Side-chain swaps in a minibinder against Skp

The target was the periplasmic chaperone Skp from Chromatiaceae.

Target sequence: MNRLFSIRALLILTALAAATPTLASEIGYVDMQRVLEDSDLGKAAQANLQERFGDEQRAFAQEEAEIRQLQQTLERDRPLMSTAQVEKTEQEIQTRIEQFEEEFAKIQQQLARAQQQEGQKILQPARDAVISVAKQRKLDAVFEANQSGVVYLDDGGDITDAVINAMNADTN

Starting binder: GMPLLLWFDLMSLKRQARKAQKAGDKEGAARAIREYKEVLEKNAGDFEDPADYELFKEILEEEDAG

The predicted pose of the binder on its target:
């Protein structure tokens, strides 16, 4: 009679050890710059910008080279030049620099607007791909890698390649 | 040639350094020169013509000396 009570009292406390630890939130992060650069849509956007602005780039590169050549020639030849010749050449260089800087600022502003417009076209496909990957992996949140203020995430949280692959599959 | 955006980034940083030097902003000039160097070195593999890389490296040395 008394021997059975002592043995069964020892088995009651083992169930408490099965209390589950709190699971950490499942967090992903995405490098949106890589998505924009490496996706097929992003590469098509880069090709569009190159087509629209490639001529201006070449014209600026040529003008920059010509201005530099004039500056180098002036420095080399200055001891052989009259004061009037030096002043004329300096005025030409200054005028070309001012015109170059004015046009460069204008085109750079147009390029920035065009980049923003191209990025807007990619934003919804990229968001949809992030959502799809996040649901498939059962993530609770996804942060943008470069501007979220997060100091550390493990390598397993990086969904960038999966997002790019999901985007590319949808554009084919 | 070289990539469009790389060319504009390097030229923009060069212009920032020159404007800062003209304004007497030594810290701004130094920051623009450091950023130019970082962009140039990070993207050294994107230059199709090695002469273009050497040209932009020479521009860096000229701006850093000024």
């Amino acid at each position: 009679m008394n021997r059975l009570f002592s043995i069964r009292a020892l088995l009651i406390l083992t169930a408490l050890a099965a209390a589950t630890p709190t699971l950490a939130s499942e967090i992903g992060y995405v490098d949106m710059q890589r998505v924009l650069e490496d996706s097929d849509l992003g590469k098509a956007a880069q090709a569009n910008l190159q087509e629209r602005f490639g001529d201006e780039q070449r014209a600026f590169a040529q003008e920059e080279a010509e201005i530099r050549q004039l500056q180098q020639t002036l420095e080399r030849d200055r001891p052989l030049m009259s004061t009037a010749q030096v002043e004329k050449t300096e005025q030409e260089i200054q005028t070309r620099i001012e015109q170059f800087e004015e046009e460069f600022a204008k085109i750079q502003q147009q390029l920035a607007r065009a980049q923003q417009q191209e990025g807007q076209k990619i934003l919804q496909p990229a968001r949809d791909a992030v959502i799809s990957v996040a649901k498939q992996r059962k993530l609770d949140a996804v942060f943008e890698a470069n501007q979220s203020g997060v100091v550390y995430l493990d390598d397993g949280g990086d969904i960038t390649d999966a997002v790019i692959n999901a985007m590319n599959a949808d554009t084919n | 040639g070289m990539p469009l955006l790389l060319w504009f980034d390097l030229m923009s940083l060069k212009r920032q350094a020159r404007k800062a030097q003209k304004a007497g902003d030594k810290e701004g000039a130094a920051r623009a020169i450091r950023e130019y160097k970082e962009v140039l070195e990070k993207n050294a593999g994107d230059f199709e013509d090695p002469a273009d890389y050497e040209l932009f490296k020479e521009i860096l040395e000229e701006e850093d000396a000024g």

Nothing was measured in a laboratory; every structure and effect described here was predicted by computer.

1. L55Y replaced a leucine in the binder's third helix that only grazed target Arg68. The mutant matched the starting design in silico, so the start remained the baseline. Tyr55 hydrogen-bonded to target Glu64, and binder Glu58 formed a salt bridge with target Arg68, but these polar links apparently added little.

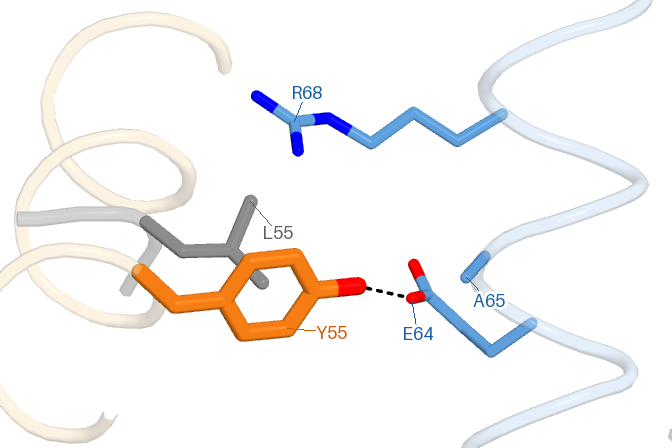
L55Y beside target Glu64, Ala65 and Arg68, with the old side chain gray, the new one orange and target residues blue. Only one of the repeated predictions is pictured each time, with dashes for its possible hydrogen bonds; only those that persist from model to model count as bonds in the text.

2. L4H + R15Y altered the binder's first helix, where Leu4 had rested against target Leu49, Gln50, Phe53 and Gln57, and Arg15 against target Phe104. The predicted effect was neutral, and neither swap was kept. The binder shifted, with His4 making a backbone hydrogen bond to target Gln46 and Tyr15 meeting target Phe100 and Glu101. New contacts near the binder's N-terminus may have offset lost packing.

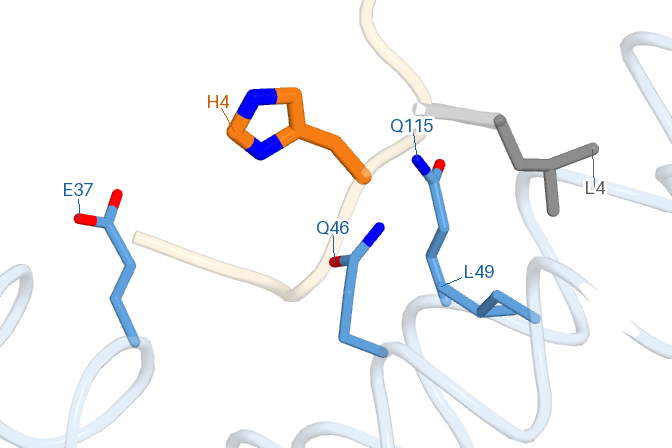
L4H near target Gln46, Leu49 and Gln115, with the old binder laid onto the new pose.

3. F8E put a charge in the first helix, where binder Phe8 had nestled among target Gln57, Phe60, Phe104, Ile107 and Leu111. This mutant underperformed severely in silico and was dropped. It could not be placed reliably on the target, probably because burying a carboxylate among nonpolar side chains is costly.

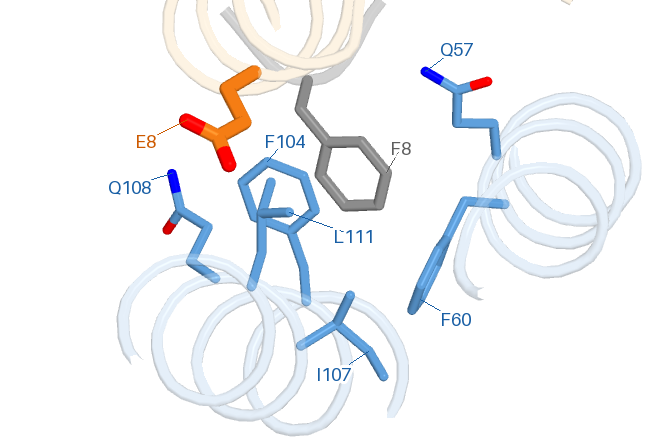
F8E with target Phe60, Phe104, Ile107 and Leu111.

4. L4N + I59D made two binder positions polar: Leu4, which lay on the target patch around Phe53, and Ile59, which leaned from the third helix onto target Arg68. The computed outcome hardly moved, and the baseline stood. In a shifted pose, Asn4 hydrogen-bonded to target Gln46 and Gln115. Asp59 paired with target Arg68 but sat near target Glu64, so attraction and repulsion may have cancelled.

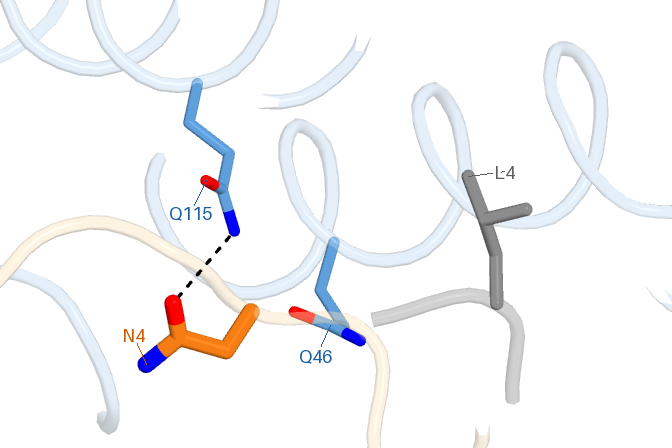
L4N near target Gln46 and Gln115, with the old binder superimposed on the new pose.

5. R15A + L55Y trimmed the binder arginine lying on target Phe104 and replaced the leucine near target Arg68. The pair drew level with the baseline in silico and was set aside. Ala15 made no lasting contact, Tyr55 engaged target Glu64 and Arg68, and binder Lys22 and Glu58 gained salt bridges. Either Arg15 contributed little or these gains covered its loss.

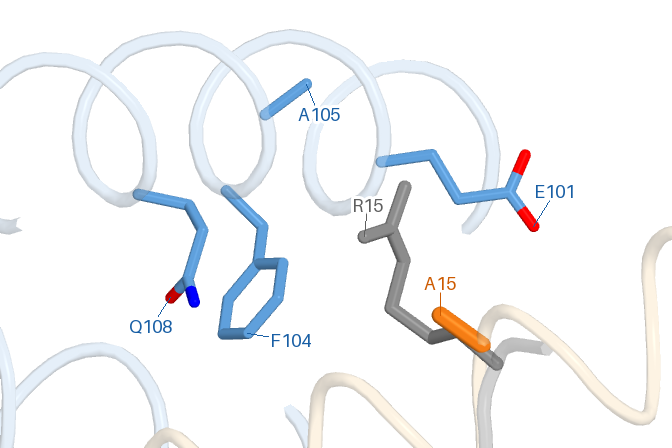
R15A facing target Glu101, Phe104, Ala105 and Gln108.

6. L4T + F8W shortened binder Leu4, beside target Leu49 and Phe53, and enlarged binder Phe8, in the target pocket lined by Phe60, Phe104, Ile107 and Leu111. The predicted effect was strongly negative, and both swaps were discarded. Thr4 lost target Leu49, while Trp8 kept the old ring's partners and added target Glu56 and Gln108. The contacts did not explain so large a drop, though the bulkier ring may have fitted poorly.

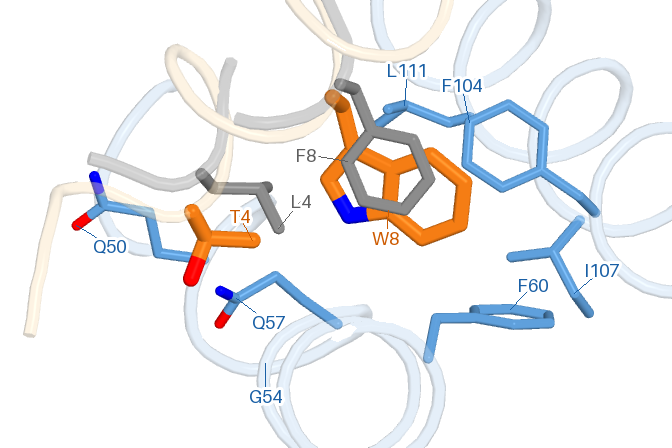
L4T + F8W among target Gln50, Gln57, Phe60, Phe104 and Leu111.

7. F8Q exchanged the binder ring that touched target Phe60 and Phe104 for a neutral amide. In silico the mutant fell far below the baseline, which was retained. No dependable bound arrangement emerged, suggesting that polarity suited this pocket badly even without a charge.

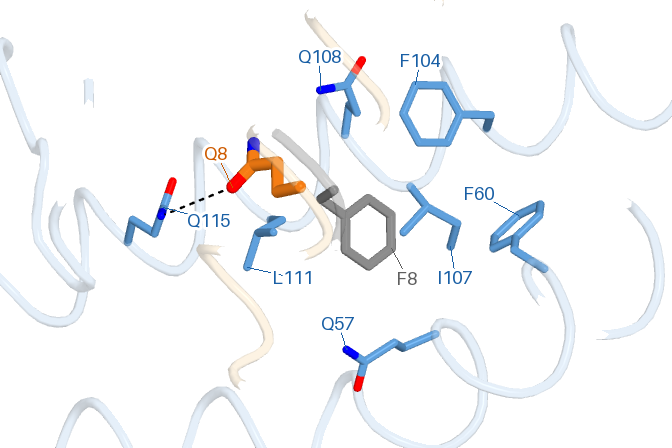
F8Q with target Phe60, Phe104, Ile107 and Leu111.

8. L5F + F8M changed binder Leu5, a first-helix neighbor of target Leu111 and Gln115, along with the pocket-filling Phe8. The mutant underperformed in silico and was not kept. Phe5 additionally reached target Leu49, whereas Met8 touched target Phe104, Gln108 and Leu111 but missed Gln57, Phe60 and Ile107. An incompletely filled pocket was a plausible cause, although neither swap was tested alone.

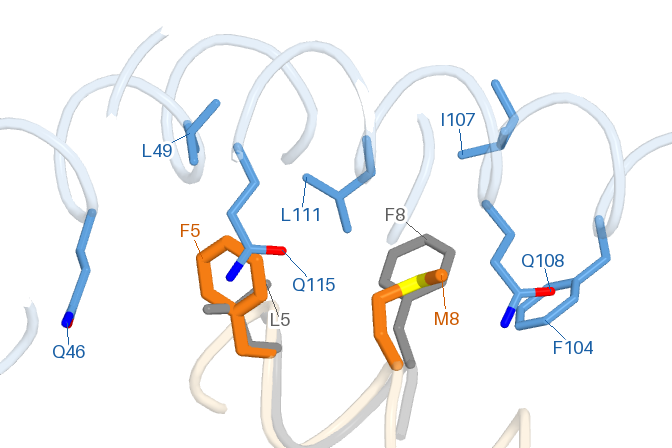
L5F + F8M near target Leu49, Phe104, Leu111 and Gln115.

9. F8H substituted a smaller, more polar ring for the binder phenylalanine that spanned target Phe60, Phe104 and Leu111. A large negative effect was predicted, leaving the baseline in place. His8 contacted only target Gln108 and Leu111. Aromatic character alone seemed insufficient without phenylalanine's size and hydrophobicity.

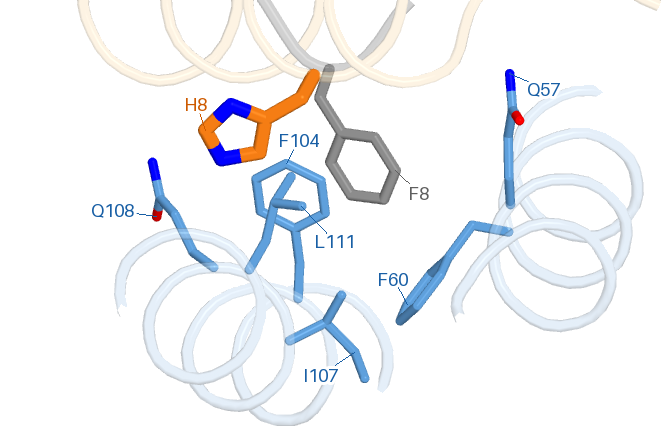
F8H with target Phe60, Phe104, Gln108 and Leu111.

10. M2S + W7M replaced binder Met2, a loop residue with a backbone hydrogen bond to target Gln57, and binder Trp7, which covered target Gln57, Phe60, Ala61 and Phe104 from the first helix. The predicted effect was negative, and the pair was rejected. The pose moved: Ser2 merely brushed target Gln46, Met7 held only target Gln57, and binder Phe8 lost target Phe60. Removing the broad indole was the likelier cause, though this was not isolated.

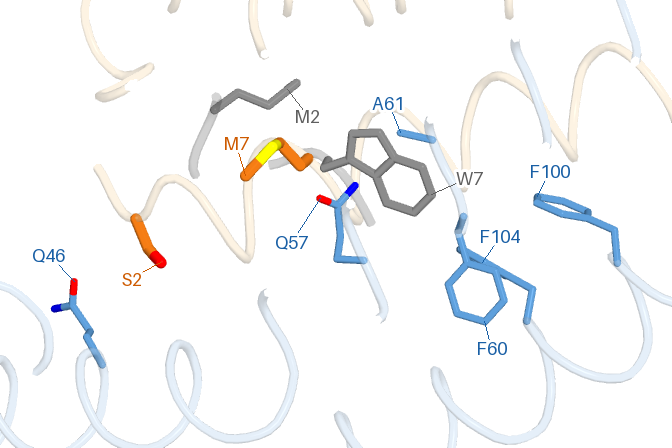
M2S + W7M near target Gln46, Gln57, Phe60 and Phe104.

11. K14R kept a positive charge where binder Lys14, in the first helix, formed a salt bridge with target Glu64. No appreciable change was predicted, so lysine stayed. Arg14 preserved the bridge but also approached target Arg68, whose like charge may have erased any benefit.

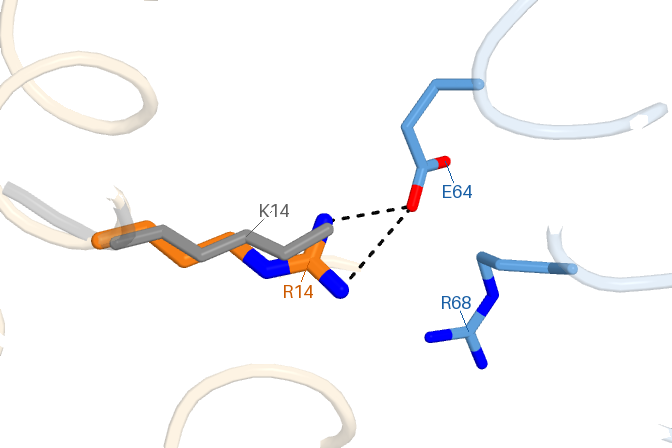
K14R beside target Glu64 and Arg68.

12. F8L placed a branched nonpolar side chain where binder Phe8 had reached from target Gln57 and Phe60 across to Leu111. The mutant underperformed the baseline in silico and was dropped. Like methionine, Leu8 met target Phe104, Gln108 and Leu111 but not Phe60 or Ile107. The penalty was milder than with polar replacements, suggesting that hydrophobicity supplied part of the need and shape the rest.

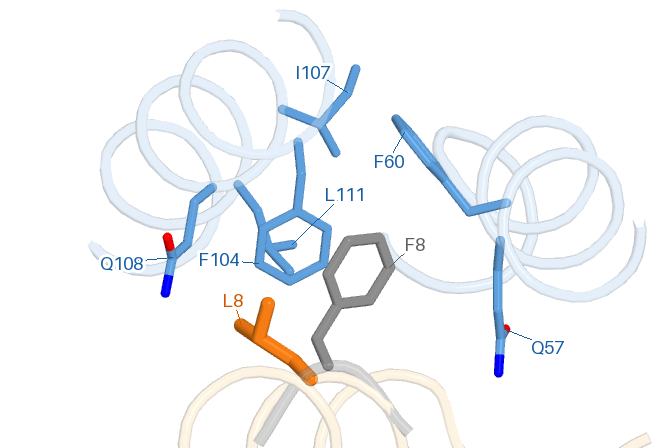
F8L with target Phe60, Phe104, Ile107 and Leu111.

13. F8S + K14H removed both the binder ring in the target's hydrophobic pocket and the lysine paired with target Glu64. The predicted effect was sharply negative, and the baseline held. The binder's placement was too uncertain to assign contacts. Given the other swaps at position 8, a small polar serine could have been enough, but His14 may have contributed.

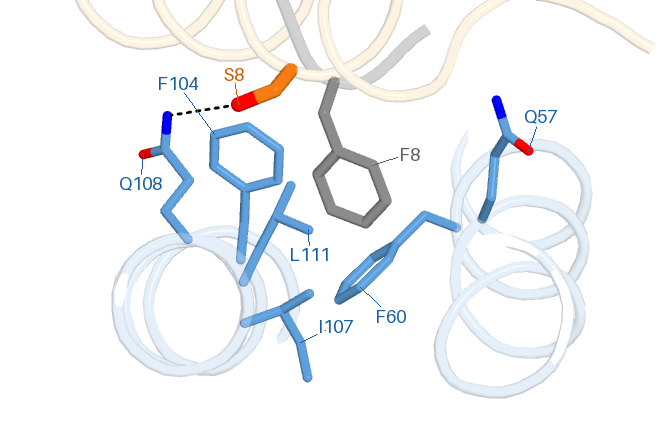
F8S with target Phe60, Phe104, Ile107 and Leu111.

14. M2V + F56R changed binder Met2, with its backbone hydrogen bond to target Gln57, and binder Phe56, a third-helix residue without a stable target partner. This mutant outperformed in silico and became the baseline. Val2 kept the backbone bond, while Arg56 formed a salt bridge with target Glu64. Binder Met11 also gained target Phe100, and binder Glu58 paired with target Arg68. Better charge matching may have helped, but the two swaps could not be credited separately.

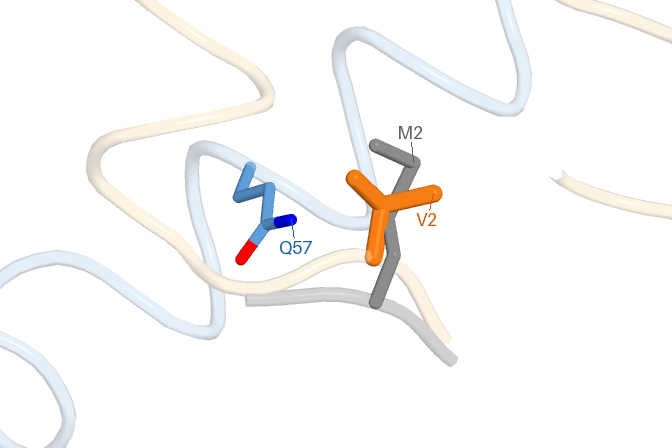
M2V beside target Gln57.

15. M11L + R15K altered the first helix of the new baseline. There Met11 lay against target Glu64, Phe100 and Phe104, while binder Arg15 touched target Phe104, bridged to Glu101 and hydrogen-bonded to Gln108. The mutant underperformed by a wide margin in silico, and neither swap was carried forward. Leu11 lost target Glu64, Lys15 only skimmed target Glu101 and Ala105, and binder Phe8 lost target Gln57 and Phe60. Together the swaps may have unsettled the central packing.

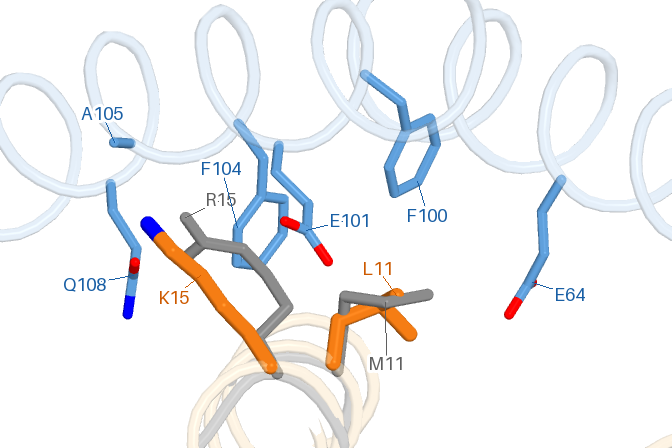
M11L + R15K facing target Glu64, Phe100, Glu101 and Phe104.

16. R15I put a compact nonpolar residue in place of the binder arginine that engaged target Glu101, Phe104 and Gln108. The predicted effect was positive, and the swap was kept. Ile15 gave up the polar bonds but still pressed against target Glu101 and Phe104. Binder Ser12 gained packing with target Phe104, and binder Arg18 with target Ile97 and Glu101. A snugger fit along the helix probably outweighed the lost bonds.

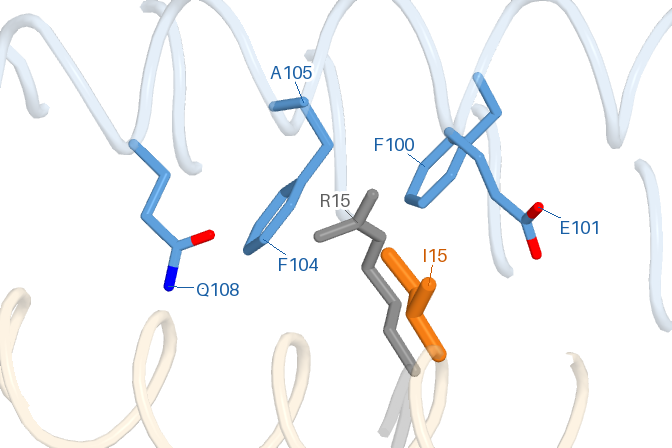
R15I near target Phe100, Glu101, Phe104 and Gln108.

The best design overall, M2V + R15I + F56R, far outperformed the start in silico and had a confidently predicted interface.

Final binder: GVPLLLWFDLMSLKIQARKAQKAGDKEGAARAIREYKEVLEKNAGDFEDPADYELRKEILEEEDAG

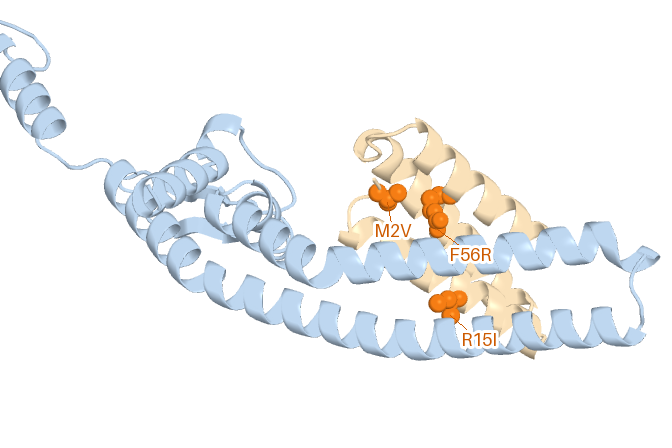
The final complex, with the target pale blue, the binder pale orange and side chains that differ from the start as orange spheres.

For this target, the predictions favored a nonpolar first-helix face laid across target Phe60, Phe100, Phe104, Ile107 and Leu111. Binder position 8 called for phenylalanine: aliphatic replacements fared worse, and mutants with polar residues or tryptophan fared far worse. Isoleucine was preferred to arginine at binder position 15, and paired swaps supported keeping Trp7 and Met11. Binder Leu4 and Leu5 extended the face, although position 4 could accept polar residues with a shift in pose.

Around this core, the favored design matched charges, setting binder Lys14 and Arg56 against target Glu64, binder Glu58 and Glu62 against target Arg68, and binder Arg18 against target Glu101. Extra polar links did not reliably improve predicted binding. The changes most consistently disfavored were those that made binder position 8 polar or drew it away from target Phe60.